Editing an antibody against a Campylobacterota DUF1311 protein

A phenylalanine juts from one helix of this target, a DUF1311 domain-containing protein from Campylobacterota, and the heavy-chain loops of the starting antibody Fv gather around its ring.

The target sequence is: MKKFLLLAIVSLAFADMKTSQIVAIDAIIQTYKSRLACLENNEANFCIDKFPLDQRSDTLAKTFAMSFPKAFYASKLQRDIKILEKQKLCFGRAVSEIEAKKCFNQF

The starting antibody is: VH: QVQLQQSGPEDVKPGASVKISCKASGYSIDDEFTLWNWVKQSPGKGLEWLAHIDDDGITYYNPSLKSRATLTVDKSSSTVYLELRSLTSEDSSVYYCARYSHSPDGVYIAYWGQGTTVTVSS VL: DIVMTQTPSSLPVSLGDQASISCRSSQSLLYSNGNNYLEWYLQKPGQSPKLLIYKVSNRLSGVPDRFSGSGSGTDFTLKISRVEAEDLGIYYCFQDGFLRGTFGAGTKLELK

The predicted pose of the binder on its target:
Amino acid sequence: MKKFLLLAIVSLAFADMKTSQIVAIDAIIQTYKSRLACLENNEANFCIDKFPLDQRSDTLAKTFAMSFPKAFYASKLQRDIKILEKQKLCFGRAVSEIEAKKCFNQF
Amino acid sequence: QVQLQQSGPEDVKPGASVKISCKASGYSIDDEFTLWNWVKQSPGKGLEWLAHIDDDGITYYNPSLKSRATLTVDKSSSTVYLELRSLTSEDSSVYYCARYSHSPDGVYIAYWGQGTTVTVSS
Amino acid sequence: DIVMTQTPSSLPVSLGDQASISCRSSQSLLYSNGNNYLEWYLQKPGQSPKLLIYKVSNRLSGVPDRFSGSGSGTDFTLKISRVEAEDLGIYYCFQDGFLRGTFGAGTKLELK
Repeated sequence: MKKFLLLAIVSLAFADMKTSQIVAIDAIIQTYKSRLACLENNEANFCIDKFPLDQRSDTLAKTFAMSFPKAFYASKLQRDIKILEKQKLCFGRAVSEIEAKKCFNQF
Repeated sequence: QVQLQQSGPEDVKPGASVKISCKASGYSIDDEFTLWNWVKQSPGKGLEWLAHIDDDGITYYNPSLKSRATLTVDKSSSTVYLELRSLTSEDSSVYYCARYSHSPDGVYIAYWGQGTTVTVSS
Repeated sequence: DIVMTQTPSSLPVSLGDQASISCRSSQSLLYSNGNNYLEWYLQKPGQSPKLLIYKVSNRLSGVPDRFSGSGSGTDFTLKISRVEAEDLGIYYCFQDGFLRGTFGAGTKLELK
């Protein structure tokens, strides 16, 4: 009884962790997709300010965008979205905490 | 120092497809993040940017291609490819591959292939 | 897409002349970082385009100082202070400040 109850509690905590990670990844993907669409007609700095993540991440993004033609930031966003979509699938397929932990570093 | 070598000329019929290669050789400084471009030059119409691809295969296309083009990259051979499908006489042009170069004060397209002539004749 | 309008389409010269080529963009190329993403290329007969100037006024290494670029926003100029035979060919302006880069139609620098 105690052994099976402990396993059930660990399984529920694992499912909550997966869901939380997938939701967080999706939010970043949607922000990057919004920035990418914004770049069609706007400067990178404007698009980053319009669709922010956090001050540290956005400062790094602006530093990158200032160093390169706009197409480079667009390509970086597309690459990062691709990586995040793979990471999301990785979490969706994981059946153990060990497998889920690999999703943070695999990409 | 980077050199771009394109595949030879293509003489094809309307409706055919062609696949043009662009092989890079040079220093390993080419490991930096960059974009490979394809540029079309039609007689009397000058230069038209078509598309670009990065080393990871991320592409962006000029809508003028009407989904008839596919860019691919073989990272192990440092080769980029342009496939054009459903060719018409309007596709008869010289096609260039061109790569961005990095310098301390800028990033600009400085490396150009020799061009590949595609002739579509019925 | 950003339209790049070059004038003139043909520029007949004698060797030693000054030459001036204009390029105008349909939208400002001046970005909040202070850069204008405008380049000048020369294409000689039978050759690939060769970059001369990037970001309006920066000569690529090996480009003679008789070439100078100027302008900001929507109006840009390439000047050749004294034309030499090796300068003949077609000049293109190019912008890559937007997602889709666009070329001007070209200016043919040719002998009278």

That phenylalanine is target F72, which forms a nonpolar patch with F68, P69 and A71. Nearby, target R79 meets acidic residues of the heavy chain, while target E40 and E43 meet the light chain. Numbering runs sequentially along each chain, without an antibody scheme.

All structures and binding effects here are computed, and none has been measured. Each variant makes one edit to the reference, meaning the best design so far, and is compared with it.

The first edit is light-chain L99→W, in CDR-L3, where the leucine rests against target L39, E40 and K70. Predicted binding is reduced, so leucine stays. The tryptophan keeps L39 and E40, leaves K70 and reaches target L36, A71, A74 and Q78, while new contacts form elsewhere. The broader footprint suggests that the interface has to shift to accommodate the ring.

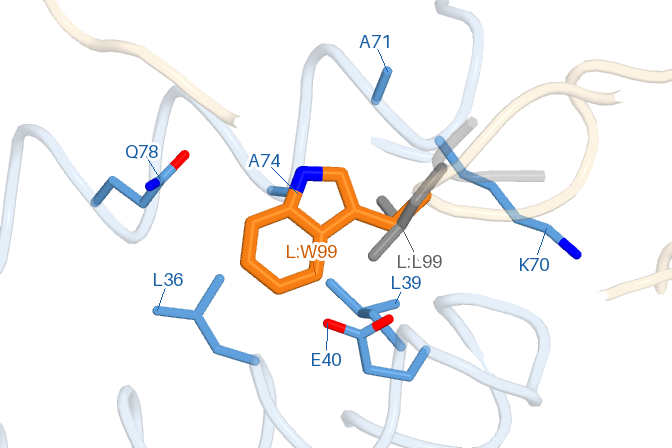
Light-chain L99→W, with the old side chain in gray, the new one in orange, and target residues including L39, E40 and K70 in blue. In every panel, a dashed line is a polar contact in that particular model; a bond that most other predictions lack is treated as absent in the text.

Next door, light-chain R100→P replaces an arginine that forms a salt bridge with target E40. This variant scores far below the reference and is discarded. It cannot be placed reliably on the target, so its contacts are unknown. Proline restricts the backbone and lacks an amide hydrogen, which may distort CDR-L3.

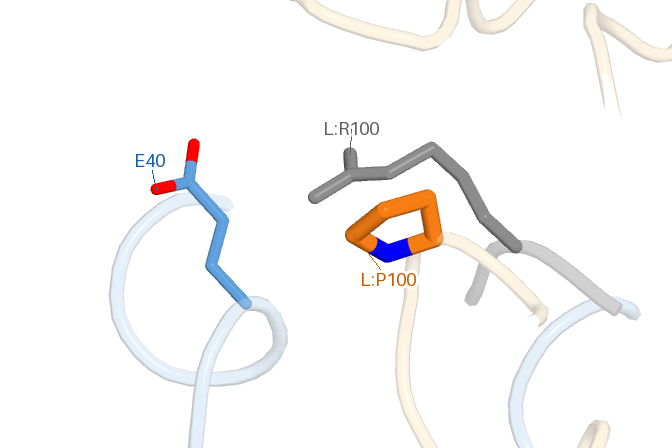
Light-chain R100→P, shown with target E40.

In CDR-H2, heavy-chain D56→E lengthens an acid that lies against target R79 and forms a salt bridge with it. Predicted affinity is higher, and this variant becomes the reference. The glutamate still touches R79, but the salt bridge is gone, so the contacts do not explain the gain. Perhaps the extra methylene eases repulsion from heavy-chain D54 and D55.

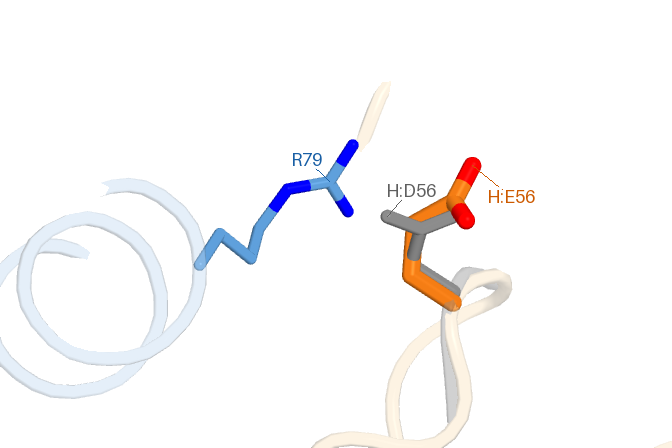
Heavy-chain D56→E beside target R79.

Heavy-chain T34→V swaps a hydroxyl for a methyl at a CDR-H1 position that only grazes target F72. The edit is expected to hurt and is dropped. Valine makes no lasting contact with the target. Other residues gain contacts, while light-chain L99 loses target K70, so the effect may be indirect, with threonine helping to set the loop's shape.

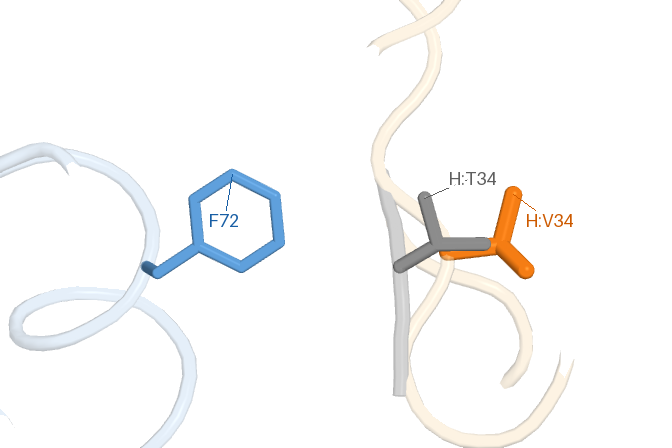
Heavy-chain T34→V near target F72.

Light-chain L99→I moves the branch point of the side chain that touches target L39, E40 and K70. Predicted affinity is lower, and the reference stands. Isoleucine keeps those neighbors and adds target A74, leaving no lost contact to blame. Branching next to the backbone may simply fit less comfortably.

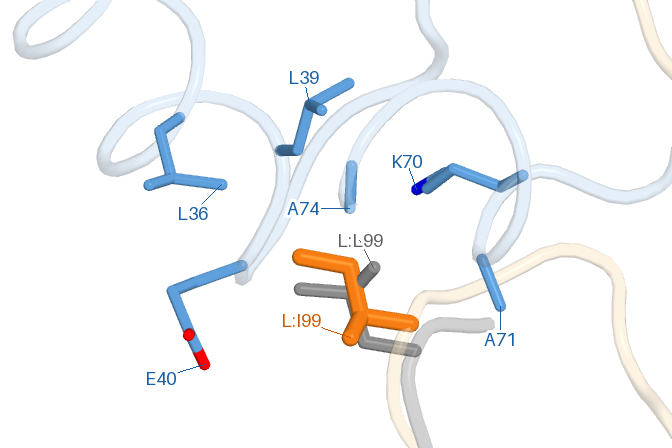
Light-chain L99→I among target L39, E40, K70 and A74.

Light-chain L99→F puts a flat ring where leucine meets target L39, E40 and K70. Predicted binding is sharply reduced, so leucine is retained. Phenylalanine holds E40 but trades L39 and K70 for target L36 and A74. Light-chain F98 picks up K70, and light-chain D96 leaves target P69. Since the larger tryptophan costs less, shape probably matters more than bulk alone.

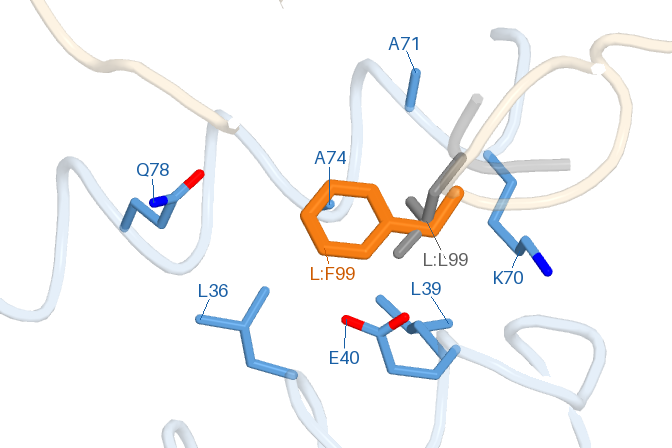
Light-chain L99→F with target L36, L39, E40, K70 and A74.

Light-chain L99→V shortens the same leucine, which bridges target L39, E40 and K70. The variant scores below the reference and is set aside. Valine touches only target L39 and A74, and new backbone hydrogen bonds elsewhere evidently do not compensate. Taken together, the substitutions suggest that this spot suits leucine's particular reach and branching.

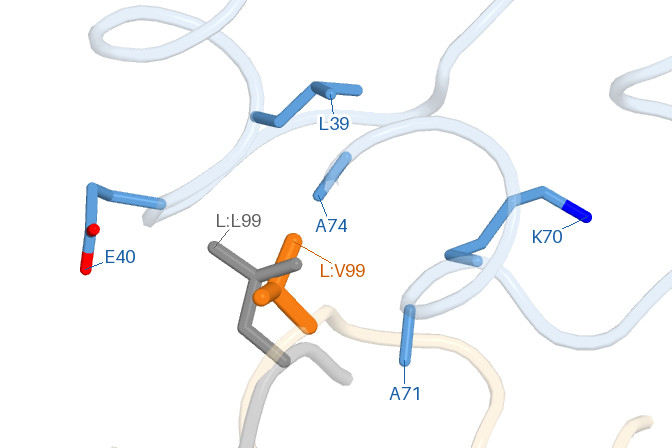
Light-chain L99→V near target L39, E40, K70 and A74.

In CDR-L1, light-chain Y31→W enlarges a ring that leans on target E43. Predicted binding is essentially unchanged, and the edit is not adopted. Tryptophan touches target N42 and K70 as well as E43. These are polar neighbors, which may offer little reward for extra aromatic surface.

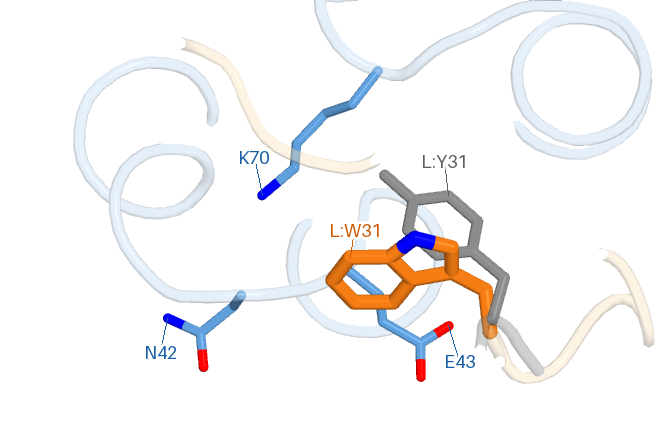
Light-chain Y31→W beside target N42, E43 and K70.

Heavy-chain L35→V trims a CDR-H1 leucine nestled against target A71 and F72. The edit is predicted to be very harmful and is rejected. No dependable model of the complex emerges. One plausible reading is that valine falls short of the nonpolar patch and leaves a gap at the center of the interface.

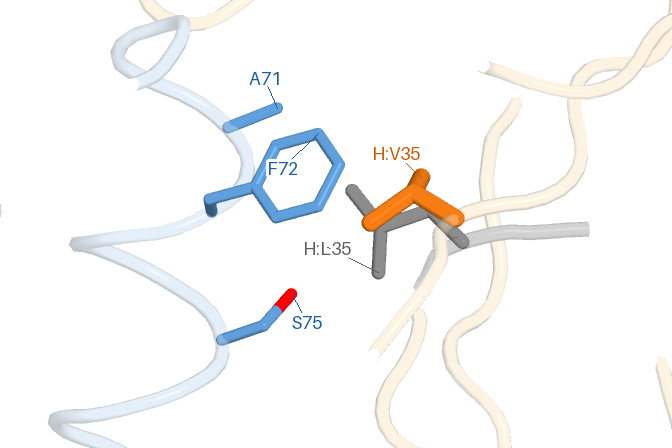
Heavy-chain L35→V with target A71, F72 and S75.

Light-chain Y31→D exchanges the tyrosine lying against target E43 for a small acid. Predicted binding is improved, and the edit joins heavy-chain E56 in the reference. Aspartate hardly reaches E43, but its neighbors gain hydrogen bonds: light-chain S32 and N33 with target N45, and light-chain N35 with the backbone of target M66. Light-chain D96 loses target P69. Removing the ring may let CDR-L1 settle closer, which tryptophan would not allow.

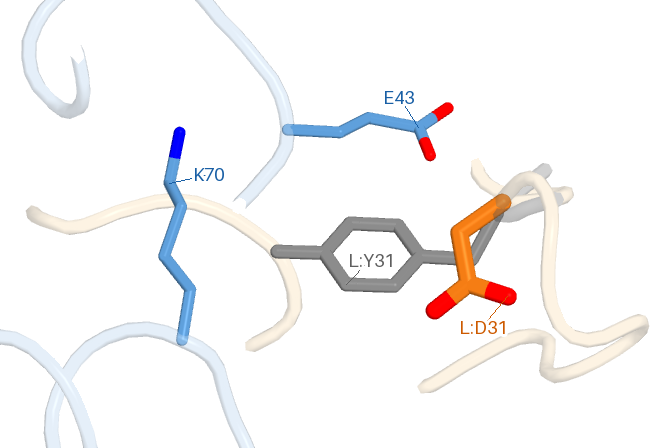
Light-chain Y31→D near target E43 and K70.

In CDR-H3, heavy-chain V107→T introduces a hydroxyl where valine covers target F68, P69 and F72. The edit is predicted to be harmless but brings no clear gain, so valine stays. Threonine keeps the same partners, while heavy-chain H102 reaches F72 and light-chain D96 regains P69. Its similar shape probably preserves the fit.

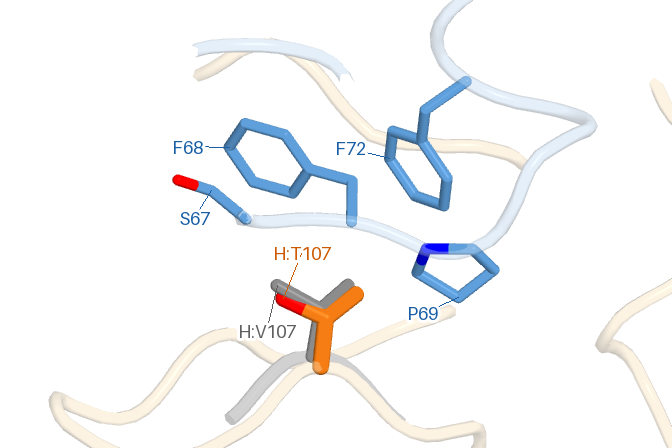
Heavy-chain V107→T against target F68, P69 and F72.

Heavy-chain D55→S removes a CDR-H2 charge that, in the current reference, forms a salt bridge with target R79. The variant scores about level with the reference, which is kept. Serine forms a hydrogen bond to R79 instead. With heavy-chain D54 and E56 close by, a neutral polar partner may be enough.

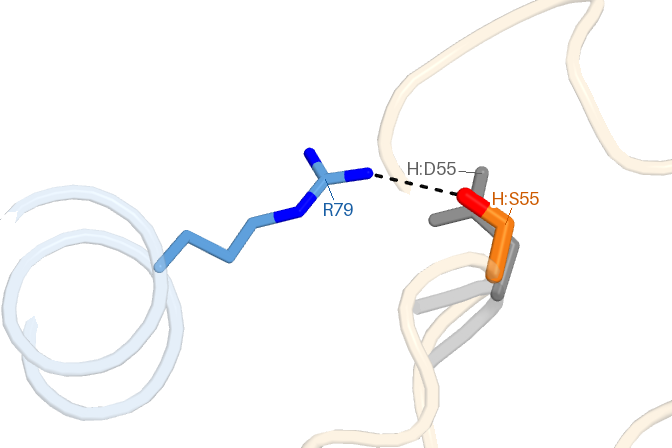
Heavy-chain D55→S beside target R79.

Heavy-chain F33→E puts an acid in place of a CDR-H1 ring that spans target F64, F72, S75, K76 and R79. Predicted affinity is about the same, and phenylalanine remains. Glutamate lies along target F64, F68 and F72 and forms a salt bridge with R79, while heavy-chain D55 loses its own. The gains and losses appear to cancel.

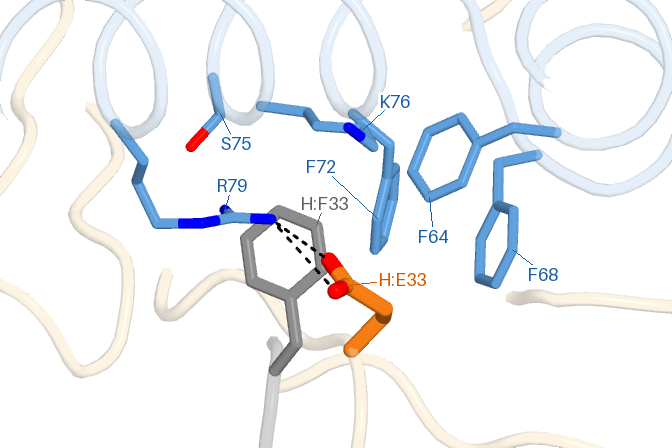
Heavy-chain F33→E among target F64, F68, F72 and R79.

Light-chain R100→Y replaces the arginine paired with target E40 by a neutral aromatic residue. Predicted binding barely moves, and the reference keeps arginine. Tyrosine finds no stable partner on the target. The salt bridge therefore seems dispensable, which points to backbone effects as the likelier cause of proline's penalty.

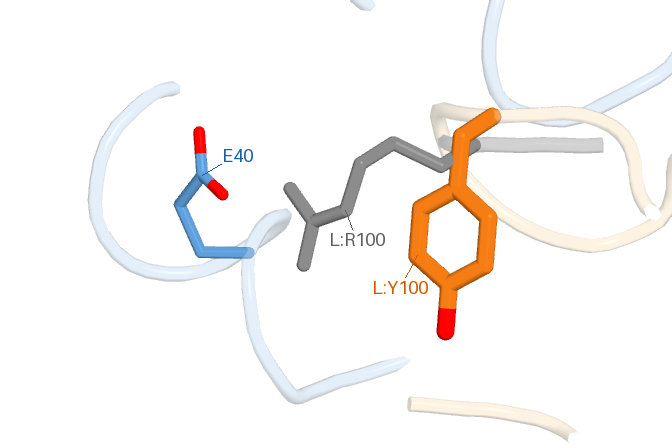
Light-chain R100→Y, shown with target E40.

Light-chain Y37→S shrinks a CDR-L1 tyrosine that sits against target F68 and P69 and forms a hydrogen bond to the F68 backbone. The edit is expected to make little difference and is not carried forward. Serine has no persistent target contact, and light-chain N35 loses its bond to target M66. However, heavy-chain Y100 and light-chain D96 now touch P69, and heavy-chain I58 touches target S75, which may offset the losses.

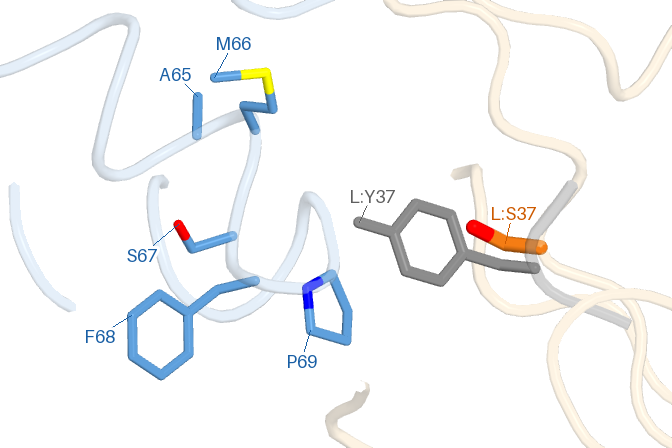
Light-chain Y37→S near target M66, F68 and P69.

The best design overall carries heavy-chain D56→E and light-chain Y31→D. Its predicted binding is far better than that of the starting antibody, and its interface is modelled with confidence.

Its sequence is: VH: QVQLQQSGPEDVKPGASVKISCKASGYSIDDEFTLWNWVKQSPGKGLEWLAHIDDEGITYYNPSLKSRATLTVDKSSSTVYLELRSLTSEDSSVYYCARYSHSPDGVYIAYWGQGTTVTVSS VL: DIVMTQTPSSLPVSLGDQASISCRSSQSLLDSNGNNYLEWYLQKPGQSPKLLIYKVSNRLSGVPDRFSGSGSGTDFTLKISRVEAEDLGIYYCFQDGFLRGTFGAGTKLELK

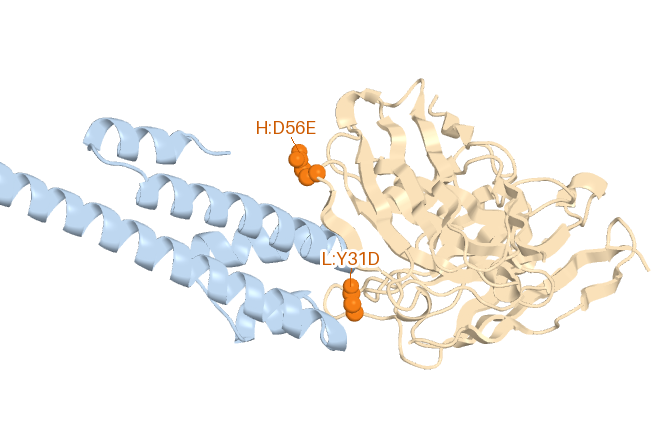
The final complex, with the target in pale blue, the antibody in pale orange, and heavy-chain D56→E and light-chain Y31→D as orange spheres.

The predictions favor a binder that covers the target's nonpolar patch with well-fitted side chains. Heavy-chain F33, L35, Y100, H102 and V107 do this work, along with light-chain Y37. Heavy-chain position 35 appears to need leucine's reach, whereas heavy-chain V107→T, heavy-chain F33→E and light-chain Y37→S are each tolerated. Beside target L39, E40 and K70, light-chain position 99 prefers leucine to every alternative tried.

Around that center, the predictions favor polar partners. Target R79 is met by acids at heavy-chain positions 54 to 56, with glutamate preferred at 56 and serine acceptable at 55. Near target E43, aspartate at light-chain position 31 does better than a ring, probably by letting light-chain S32, N33 and N35 form hydrogen bonds. The edits to avoid are proline at light-chain 100, valine at heavy-chain 34 or 35, and aromatic or beta-branched residues at light-chain 99, even when they touch more of the target.